Designing a nanobody against a MoaD/ThiS family protein

The target is a MoaD/ThiS family protein from a Deltaproteobacteria bacterium.

Target sequence: MTVKAVLSALQFRKVLPHTERTLEISLPDNSTVKYVVQKLSEKVGIDIEELLKSKKVVIILKNRVLQYEEEADHKLSEGESLIFINPLIGG

Starting nanobody, numbered sequentially rather than by an antibody scheme: QVQLQESGGGLVQPGGSLRLSCAASGFTIIDHYMRWYRQAPGEEREFVAFITKRSGTTNYADSVKGRFTISRDNGKNTLYLQMNSLKPEDTAVYFCVAVLPGLDLSWGQGTQVTVSS

Predicted structure:
């Protein structure tokens, strides 16, 4: 299966060139959000899971904020997009 | 508290080899993504290689693949860059970089590598 990842959070701009911030990833069928995050981190050389667990970055999936700690095992569908953004300040 | 100290740079002939070292203190390198960058005069810093935390998966810029090897010695808390088959275009200041929590980057002072006849 193939999913798209968009690394839009400001932290990524300091480390990754523009060409590495929008990615398509080939994955086994039934891949989870956690697995995708792990493969993205290995591909770009940044600990993306740490950013999610520390709440510096959040994932948008299907127009909603994915709750990573609760939904890491959520299975992805073909062609889905994961958008990694900064959360709103202050909460 | 976090410090990175590069060493091992120098002047070398084309085709030669060097091993750069980066001694880390204030953190444990196996728990962090570690990267090498280089900067030639008048140019922007360029990614060279990274090694992932724990698993040690490596990746390289296309310009150095097959010639450079990133590695670490976790017992000495030291990152390495083995550079073989050096070319004049590899001339640069080489920087060791630690990826700290929050994607906060800690940079070393740099070590000069000069490849010239």
């Amino acid at each position: 299966m193939t999913v798209k990842a968009v690394l839009s959070a400001l932290q990524f701009r300091k480390v990754l060139p523009h060409t590495e911030r929008t990615l398509e990833i080939s994955l086994p069928d039934n891949s989870t959000v956690k697995y995708v995050v792990q493969k993205l981190s290995e591909k770009v050389g940044i600990d993306i899971e740490e950013l999610l667990k520390s709440k510096k970055v959040v994932i948008i999936l299907k127009n909603r904020v994915l709750q990573y700690e609760e939904e890491a095992d959520h299975k992805l569908s073909e062609g889905e997009s994961l958008i990694f953004i900064n959360p709103l300040i202050g909460g | 508290q976090v410090q990175l100290q590069e060493s091992g740079g120098g002047l070398v002939q084309p085709g030669g080899s060097l091993r750069l070292s980066c001694a880390a203190s204030g953190f444990t390198i196996i728990d962090h993504y570690m990267r090498w960058y280089r900067q030639a005069p008048g140019e922007e810093r360029e990614f060279v290689a990274f090694i992932t935390k724990r698993s040690g998966t490596t990746n390289y810029a296309d310009s150095v693949k097959g010639r450079f090897t990133i590695s670490r010695d976790n017992g000495k808390n030291t990152l390495y860059l083995q550079m073989n088959s050096l070319k004049p275009e590899d001339t640069a200041v080489y920087f060791c970089v630690a990826v700290l929590p929050g994607l906060d980057l800690s940079w070393g002072q740099g070590t000069q590598v000069t490849v010239s006849s």

All structures and binding outcomes here are computed predictions, not measurements.

What does L103→R in the binder's CDR3 loop do? Predicted affinity falls, so the starting design remains the template, the best design so far on which each variant is built. L103 lies against target Q11, F12, V15, I46 and L51, whereas the arginine variant has no reliable pose. A long, charged side chain probably fits poorly in this mostly nonpolar patch.

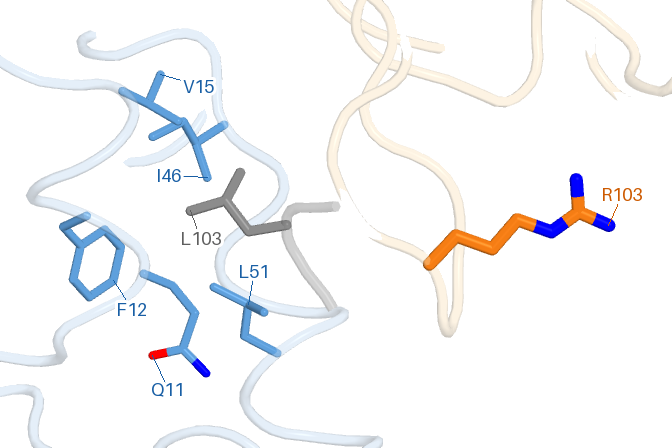
L103→R is overlaid on the earlier pose beside target Q11, F12, V15, I46 and L51, with the old side chain gray, the new one orange and target residues blue. Throughout, dashed lines are the polar contacts of just the one model drawn; the text goes by what most predictions agree on, which may be fewer bonds.

How does G102→Y, also in CDR3, fare? It underperforms the template in silico. The backbone of G102 hydrogen-bonds to target E50, and with tyrosine the binder's placement becomes uncertain. Glycine takes little room and permits unusual backbone angles, either of which may help this bond form.

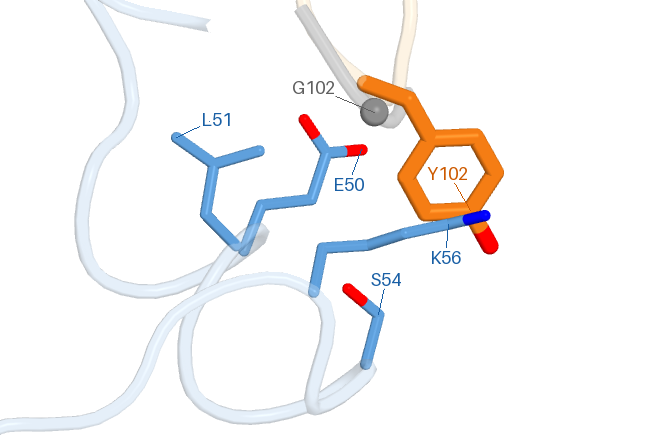
G102→Y is shown with target E50, L51, S54 and K56.

What follows from L103→F in CDR3? Predicted affinity drops. Leucine's contacts around target F12, I46 and L51 give way to a poorly defined complex. Phenylalanine is also nonpolar, so the likely difficulty is its larger, rigid shape.

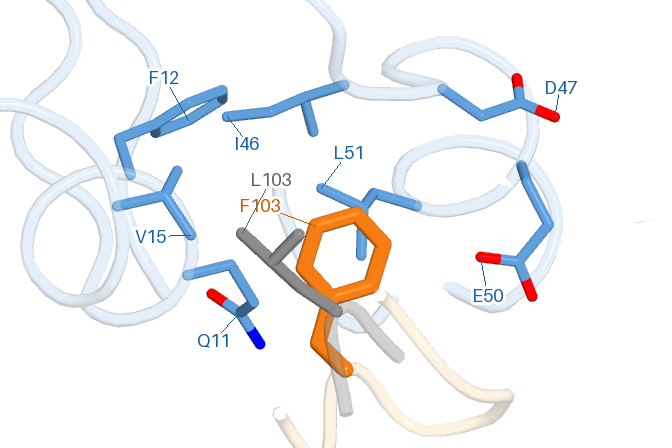
L103→F appears among target residues including F12, V15, I46 and L51.

How does F50→W in CDR2 compare with the template? It underperforms by a wide margin in silico. F50 rests on target E42, K43, V44 and G45, where a helix runs into a loop. No dependable pose emerges with tryptophan, whose double ring may be too large for this surface.

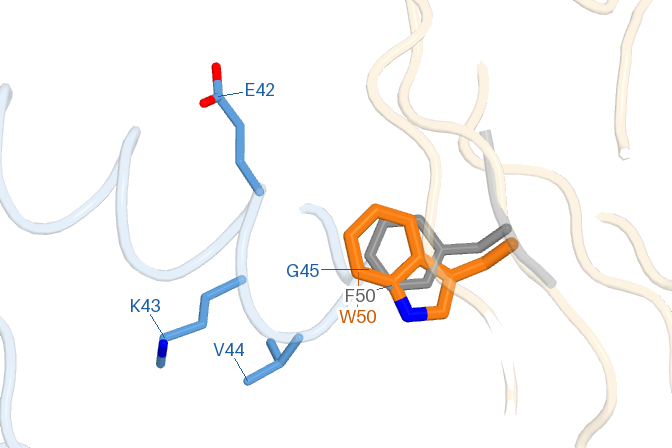
F50→W is drawn beside target E42, K43, V44 and G45.

What happens with Y33→Q in CDR1? Predicted affinity falls sharply. Y33 covers target S41, G45, I46 and D47, while the variant cannot be placed with confidence. Glutamine can form hydrogen bonds but lacks the broad ring that seems to suit this stretch.

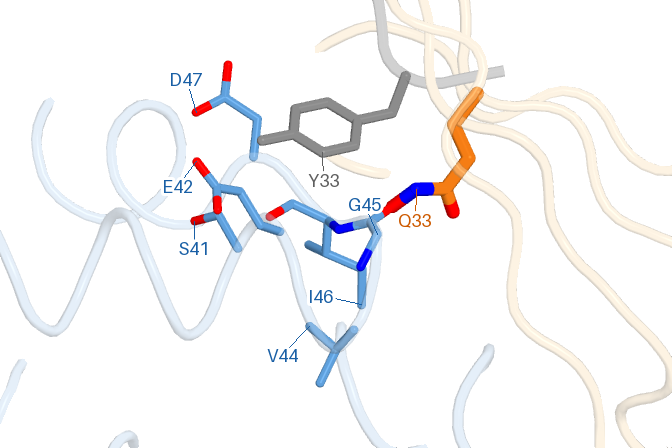
Y33→Q is shown near target S41, G45, I46 and D47.

What is the effect of L105→P in CDR3? The variant greatly underperforms in silico. L105 makes a nonpolar contact with target V15, and proline leaves the pose unresolved. Proline has less reach and restricts the backbone, so it could disturb both that contact and the loop's shape.

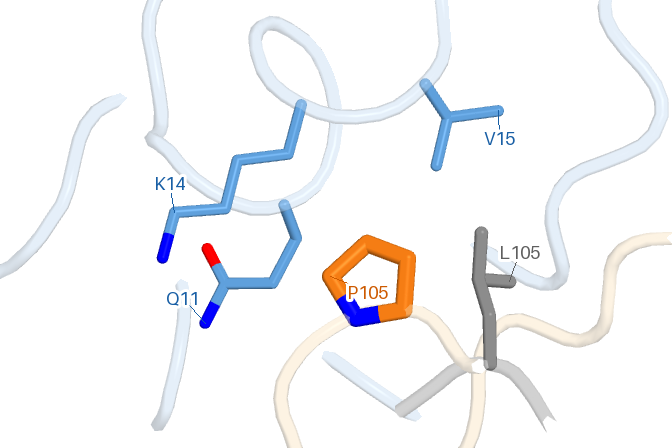
L105→P appears with target Q11, K14 and V15.

What if R35→I in CDR1 is combined with G102→E in CDR3? Predicted affinity falls steeply. In the template, R35 touches target V15 and hydrogen-bonds to the target backbone at V44 and G45, while binder G102 bonds to target E50. The variant has no trustworthy pose. Isoleucine's side chain cannot donate hydrogen bonds, and glutamate might repel E50, but the two effects cannot be separated here.

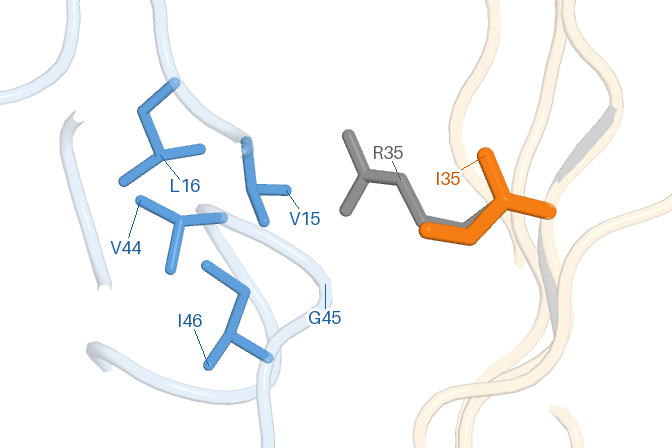
R35→I is overlaid on the earlier pose with target V15, L16, V44, G45 and I46.

How does the binder respond to L105→K in CDR3? It underperforms in silico. Lysine gives up leucine's contact with target V15 without finding a stable partner, and the binder shifts. Binder Y37 and V99 now meet target V15, and binder P101 meets target E50. However, binder R35 leaves V15, F50 leaves target E42, and G102 loses its bond to E50. Leucine's nonpolar contact may therefore help hold the original orientation.

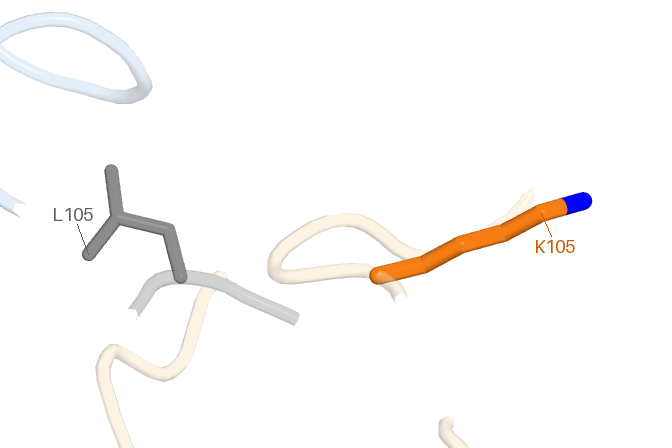
L105→K is shown with the old binder overlaid on the new pose and no target residue close enough to draw.

What does G102→F in CDR3 bring? Predicted affinity falls. As with tyrosine, a pose with a backbone bond to target E50 gives way to an uncertain one. The shared result suggests that the trouble is added bulk or lost flexibility, rather than tyrosine's hydroxyl.

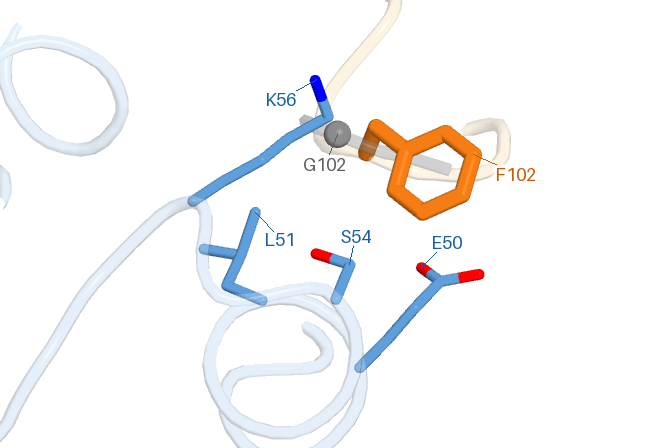
G102→F is drawn with target E50, L51, S54 and K56.

How does Y33→H in CDR1 perform? In silico, it underperforms severely. Tyrosine's packing against target S41 and G45 through D47 has no reliable counterpart in the variant. Histidine is aromatic but smaller and more polar, so aromatic character alone appears insufficient.

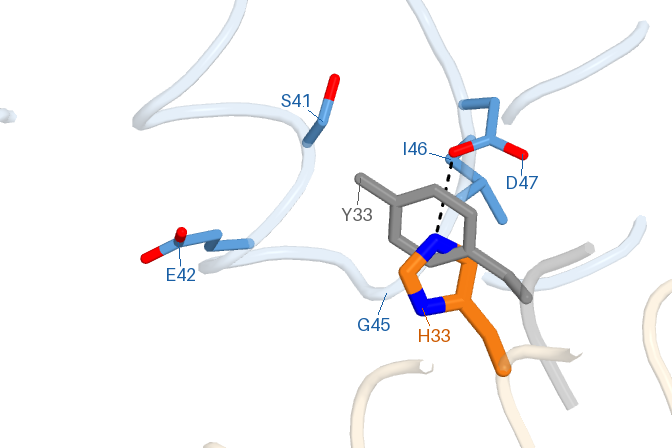
Y33→H appears beside target S41, E42, G45, I46 and D47.

What comes of V99→I in CDR3? Predicted affinity rises, and this variant becomes the template. Valine only grazes target G45, while isoleucine lightly touches both G45 and I46. Its extra carbon plausibly fills a little space beside a nonpolar target side chain while preserving valine's branched shape.

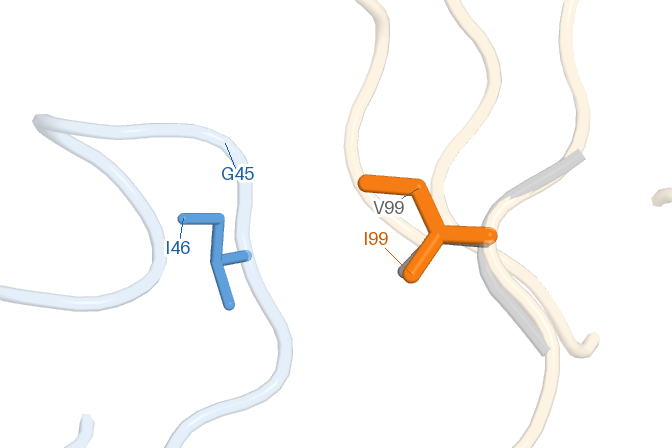
V99→I is shown with target G45 and I46.

What does Y33→L in CDR1 do to this template? Predicted affinity drops a long way. The ring that lies over target S41, G45, I46 and D47 is gone, and the pose becomes doubtful. Together with glutamine and histidine, leucine suggests that this site prefers a flat, six-membered ring.

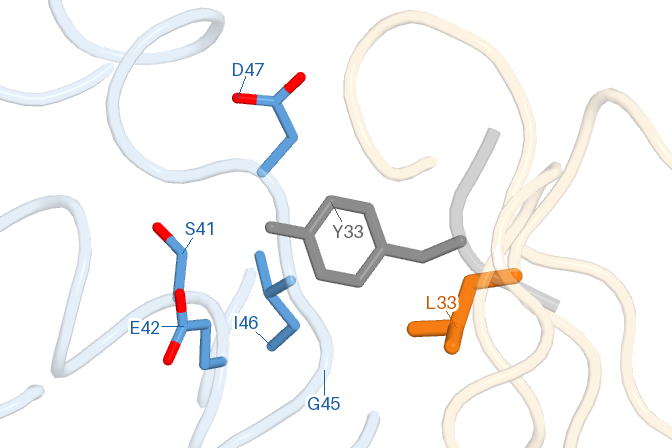
Y33→L is drawn near target S41, E42, G45, I46 and D47.

How does F50→L in CDR2 turn out? The variant heavily underperforms in silico. F50 sits against target V44 and G45 in the current template, and leucine yields no convincing placement. With both a larger and a smaller nonpolar residue disfavored, phenylalanine's particular shape probably matters.

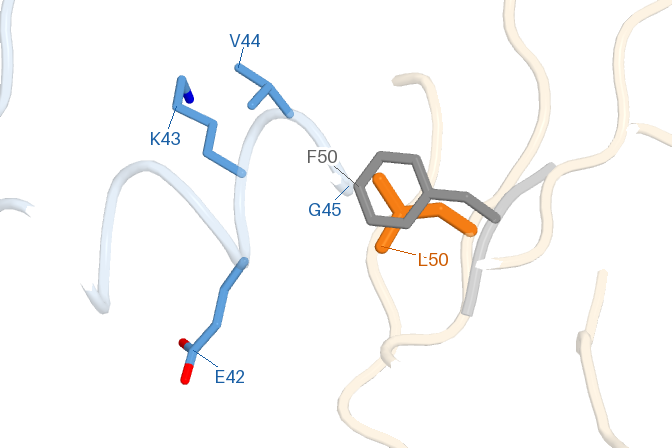
F50→L appears with target E42, K43, V44 and G45.

What results from L103→P in CDR3? There is a large fall in predicted affinity. In this template, L103 contacts target Q11, F12, V15, I46 and L51, and its backbone hydrogen-bonds to target K14. Proline merely brushes K14. Binder Y37 and I99 gain packing against target V15, and P101 against target E50, but binder R35 loses V15 and G102 loses its bond to E50. The loss of both CDR3 backbone bonds suggests that proline distorts the loop.

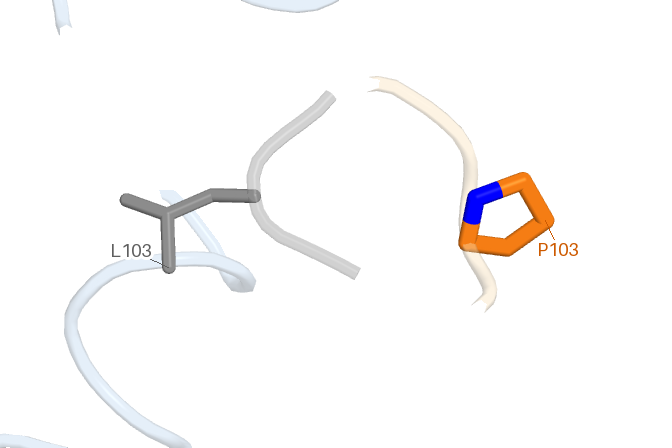
L103→P is shown with the old binder superimposed on the new pose, without any target residue near enough to include.

How does L105→W in CDR3 affect the design? It underperforms markedly in silico. L105 lies against target K14 and V15 in the template, but the tryptophan variant has no well-defined pose. A bulky double ring may overcrowd a site that accommodates leucine.

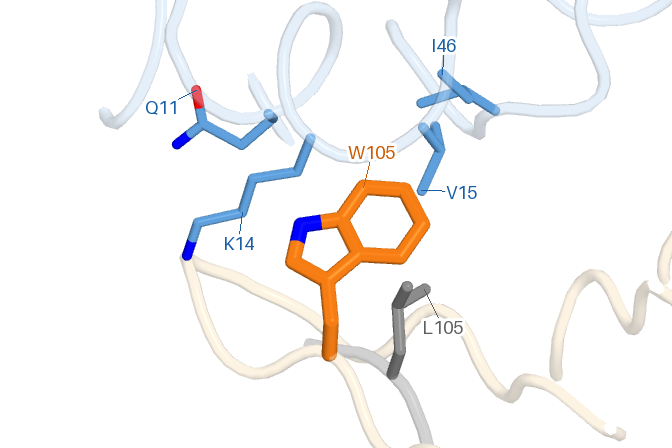
L105→W is drawn beside target Q11, K14, V15 and I46.

What happens with S55→N in CDR2? The variant outperforms the template in silico and replaces it, keeping I99. Serine scarcely reaches target E42, whereas asparagine hydrogen-bonds to it. The longer side chain carries an amide well suited to an acidic partner. This gain apparently outweighs two losses: binder Y37's bond to the backbone of target V15, and binder L103's packing on that same valine.

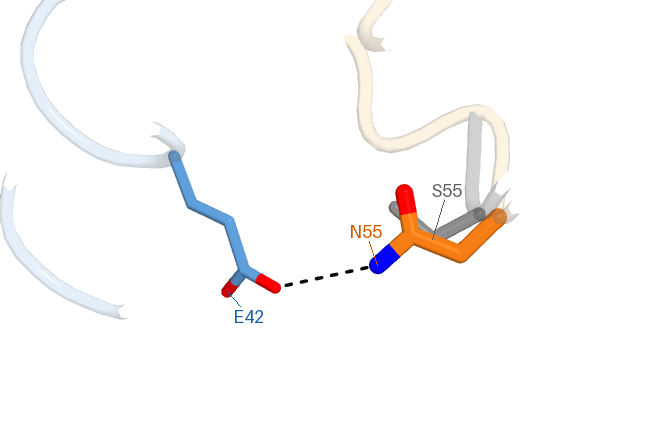
S55→N is shown with target E42.

What is the effect of T52→L, nearby in CDR2? Predicted affinity plunges. T52 makes only glancing contact with target E42, yet the leucine variant cannot be positioned reliably. That faint contact does not explain so large a change, though leucine might crowd the interface or alter the loop.

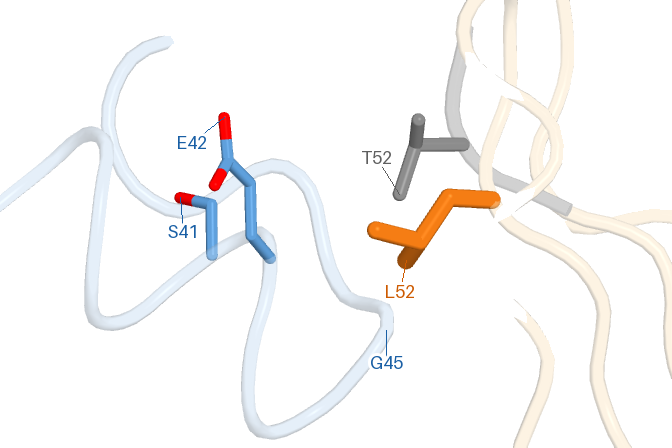
T52→L appears near target S41, E42 and G45.

How do Y33→F in CDR1 and T57→I in CDR2 fare together? Predicted affinity rises, and both join I99 and N55 in the template. F33 retains tyrosine's contacts with target S41, G45, I46 and D47, suggesting that the hydroxyl is dispensable. I57 settles against target E42, which threonine hardly reaches, perhaps using the nonpolar stem of the glutamate. Binder L103 meanwhile loses contact with target F12. Neither substitution is tested alone, so the gain belongs to the pair.

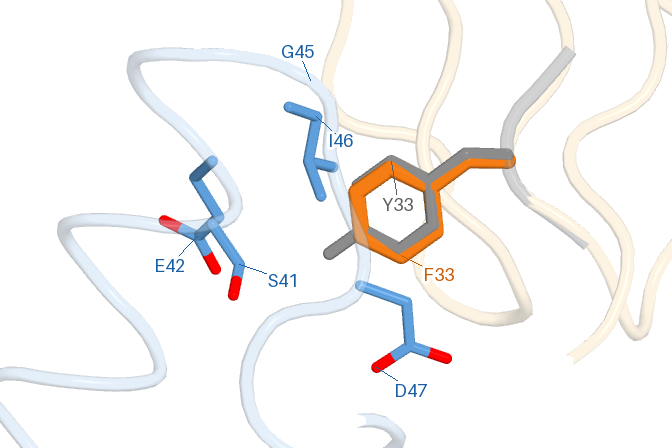
Y33→F is drawn with target S41, E42, G45, I46 and D47.

What follows from L103→G in CDR3? The variant outperforms the template in silico, and the substitution is kept. Leucine's packing against target Q11, I46 and L51 disappears, while the backbone hydrogen bond to target K14 survives. Lost packing does not itself explain a gain. Since arginine, phenylalanine and proline all underperform here, one inference is that a compact, flexible residue lets the loop seat better.

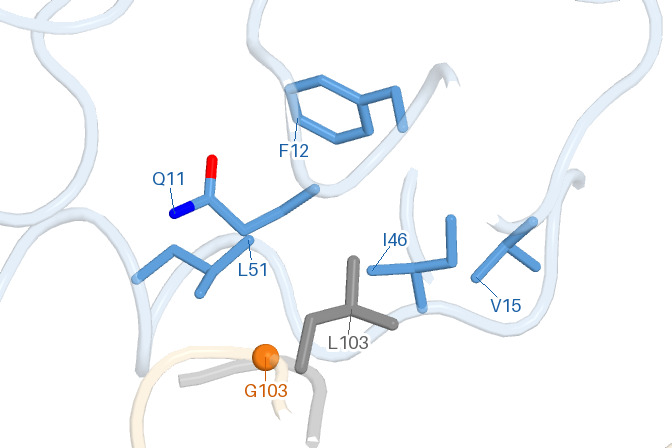
L103→G is shown beside target Q11, F12, V15, I46 and L51.

The best design overall carries Y33→F, S55→N, T57→I, V99→I and L103→G. It far outperforms the starting nanobody in silico, and its interface is predicted with confidence.

Final sequence: QVQLQESGGGLVQPGGSLRLSCAASGFTIIDHFMRWYRQAPGEEREFVAFITKRNGITNYADSVKGRFTISRDNGKNTLYLQMNSLKPEDTAVYFCVAILPGGDLSWGQGTQVTVSS

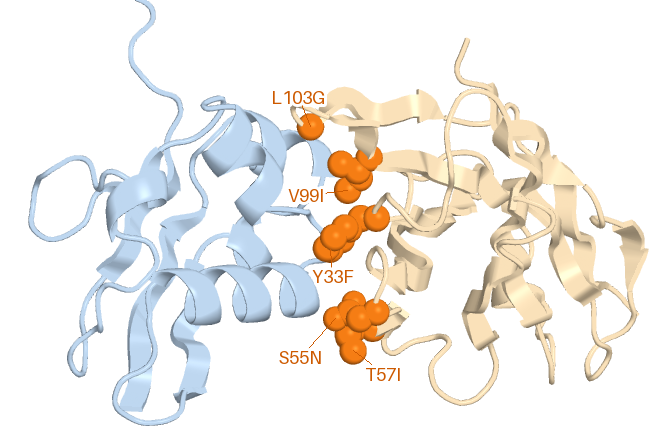
The whole final complex shows the target in pale blue and the binder in pale orange, with side chains that differ from the start as orange spheres.

For this target, the predictions favor a binder that closely covers the stretch from S41 to D47. Binder F33 and F50 supply six-membered aromatic rings, and I99 adds branched nonpolar packing against target I46. Binder R35 hydrogen-bonds to the target backbone at V44 and G45, while K53 forms a salt bridge with target D47. Around target E42, the favored binder arrangement is an amide at 55 for hydrogen bonding, with T52 and I57 packed alongside.

Elsewhere, the predictions favor glycines at binder positions 102 and 103, whose backbones bond to target E50 and K14, respectively. In the final model, the binder's acidic D104 also pairs with K14, its nonpolar L105 rests on target V15, and its framework Y37 bonds to the V15 backbone.

The substitutions that the predictions advise avoiding are glutamine, histidine or leucine at binder position 33, tryptophan or leucine at 50, and leucine at 52. In CDR3, they disfavor aromatic rings at 102, arginine, phenylalanine or proline at 103, and proline, lysine or tryptophan at 105. Isoleucine at 35 with glutamate at 102 is disfavored as a pair.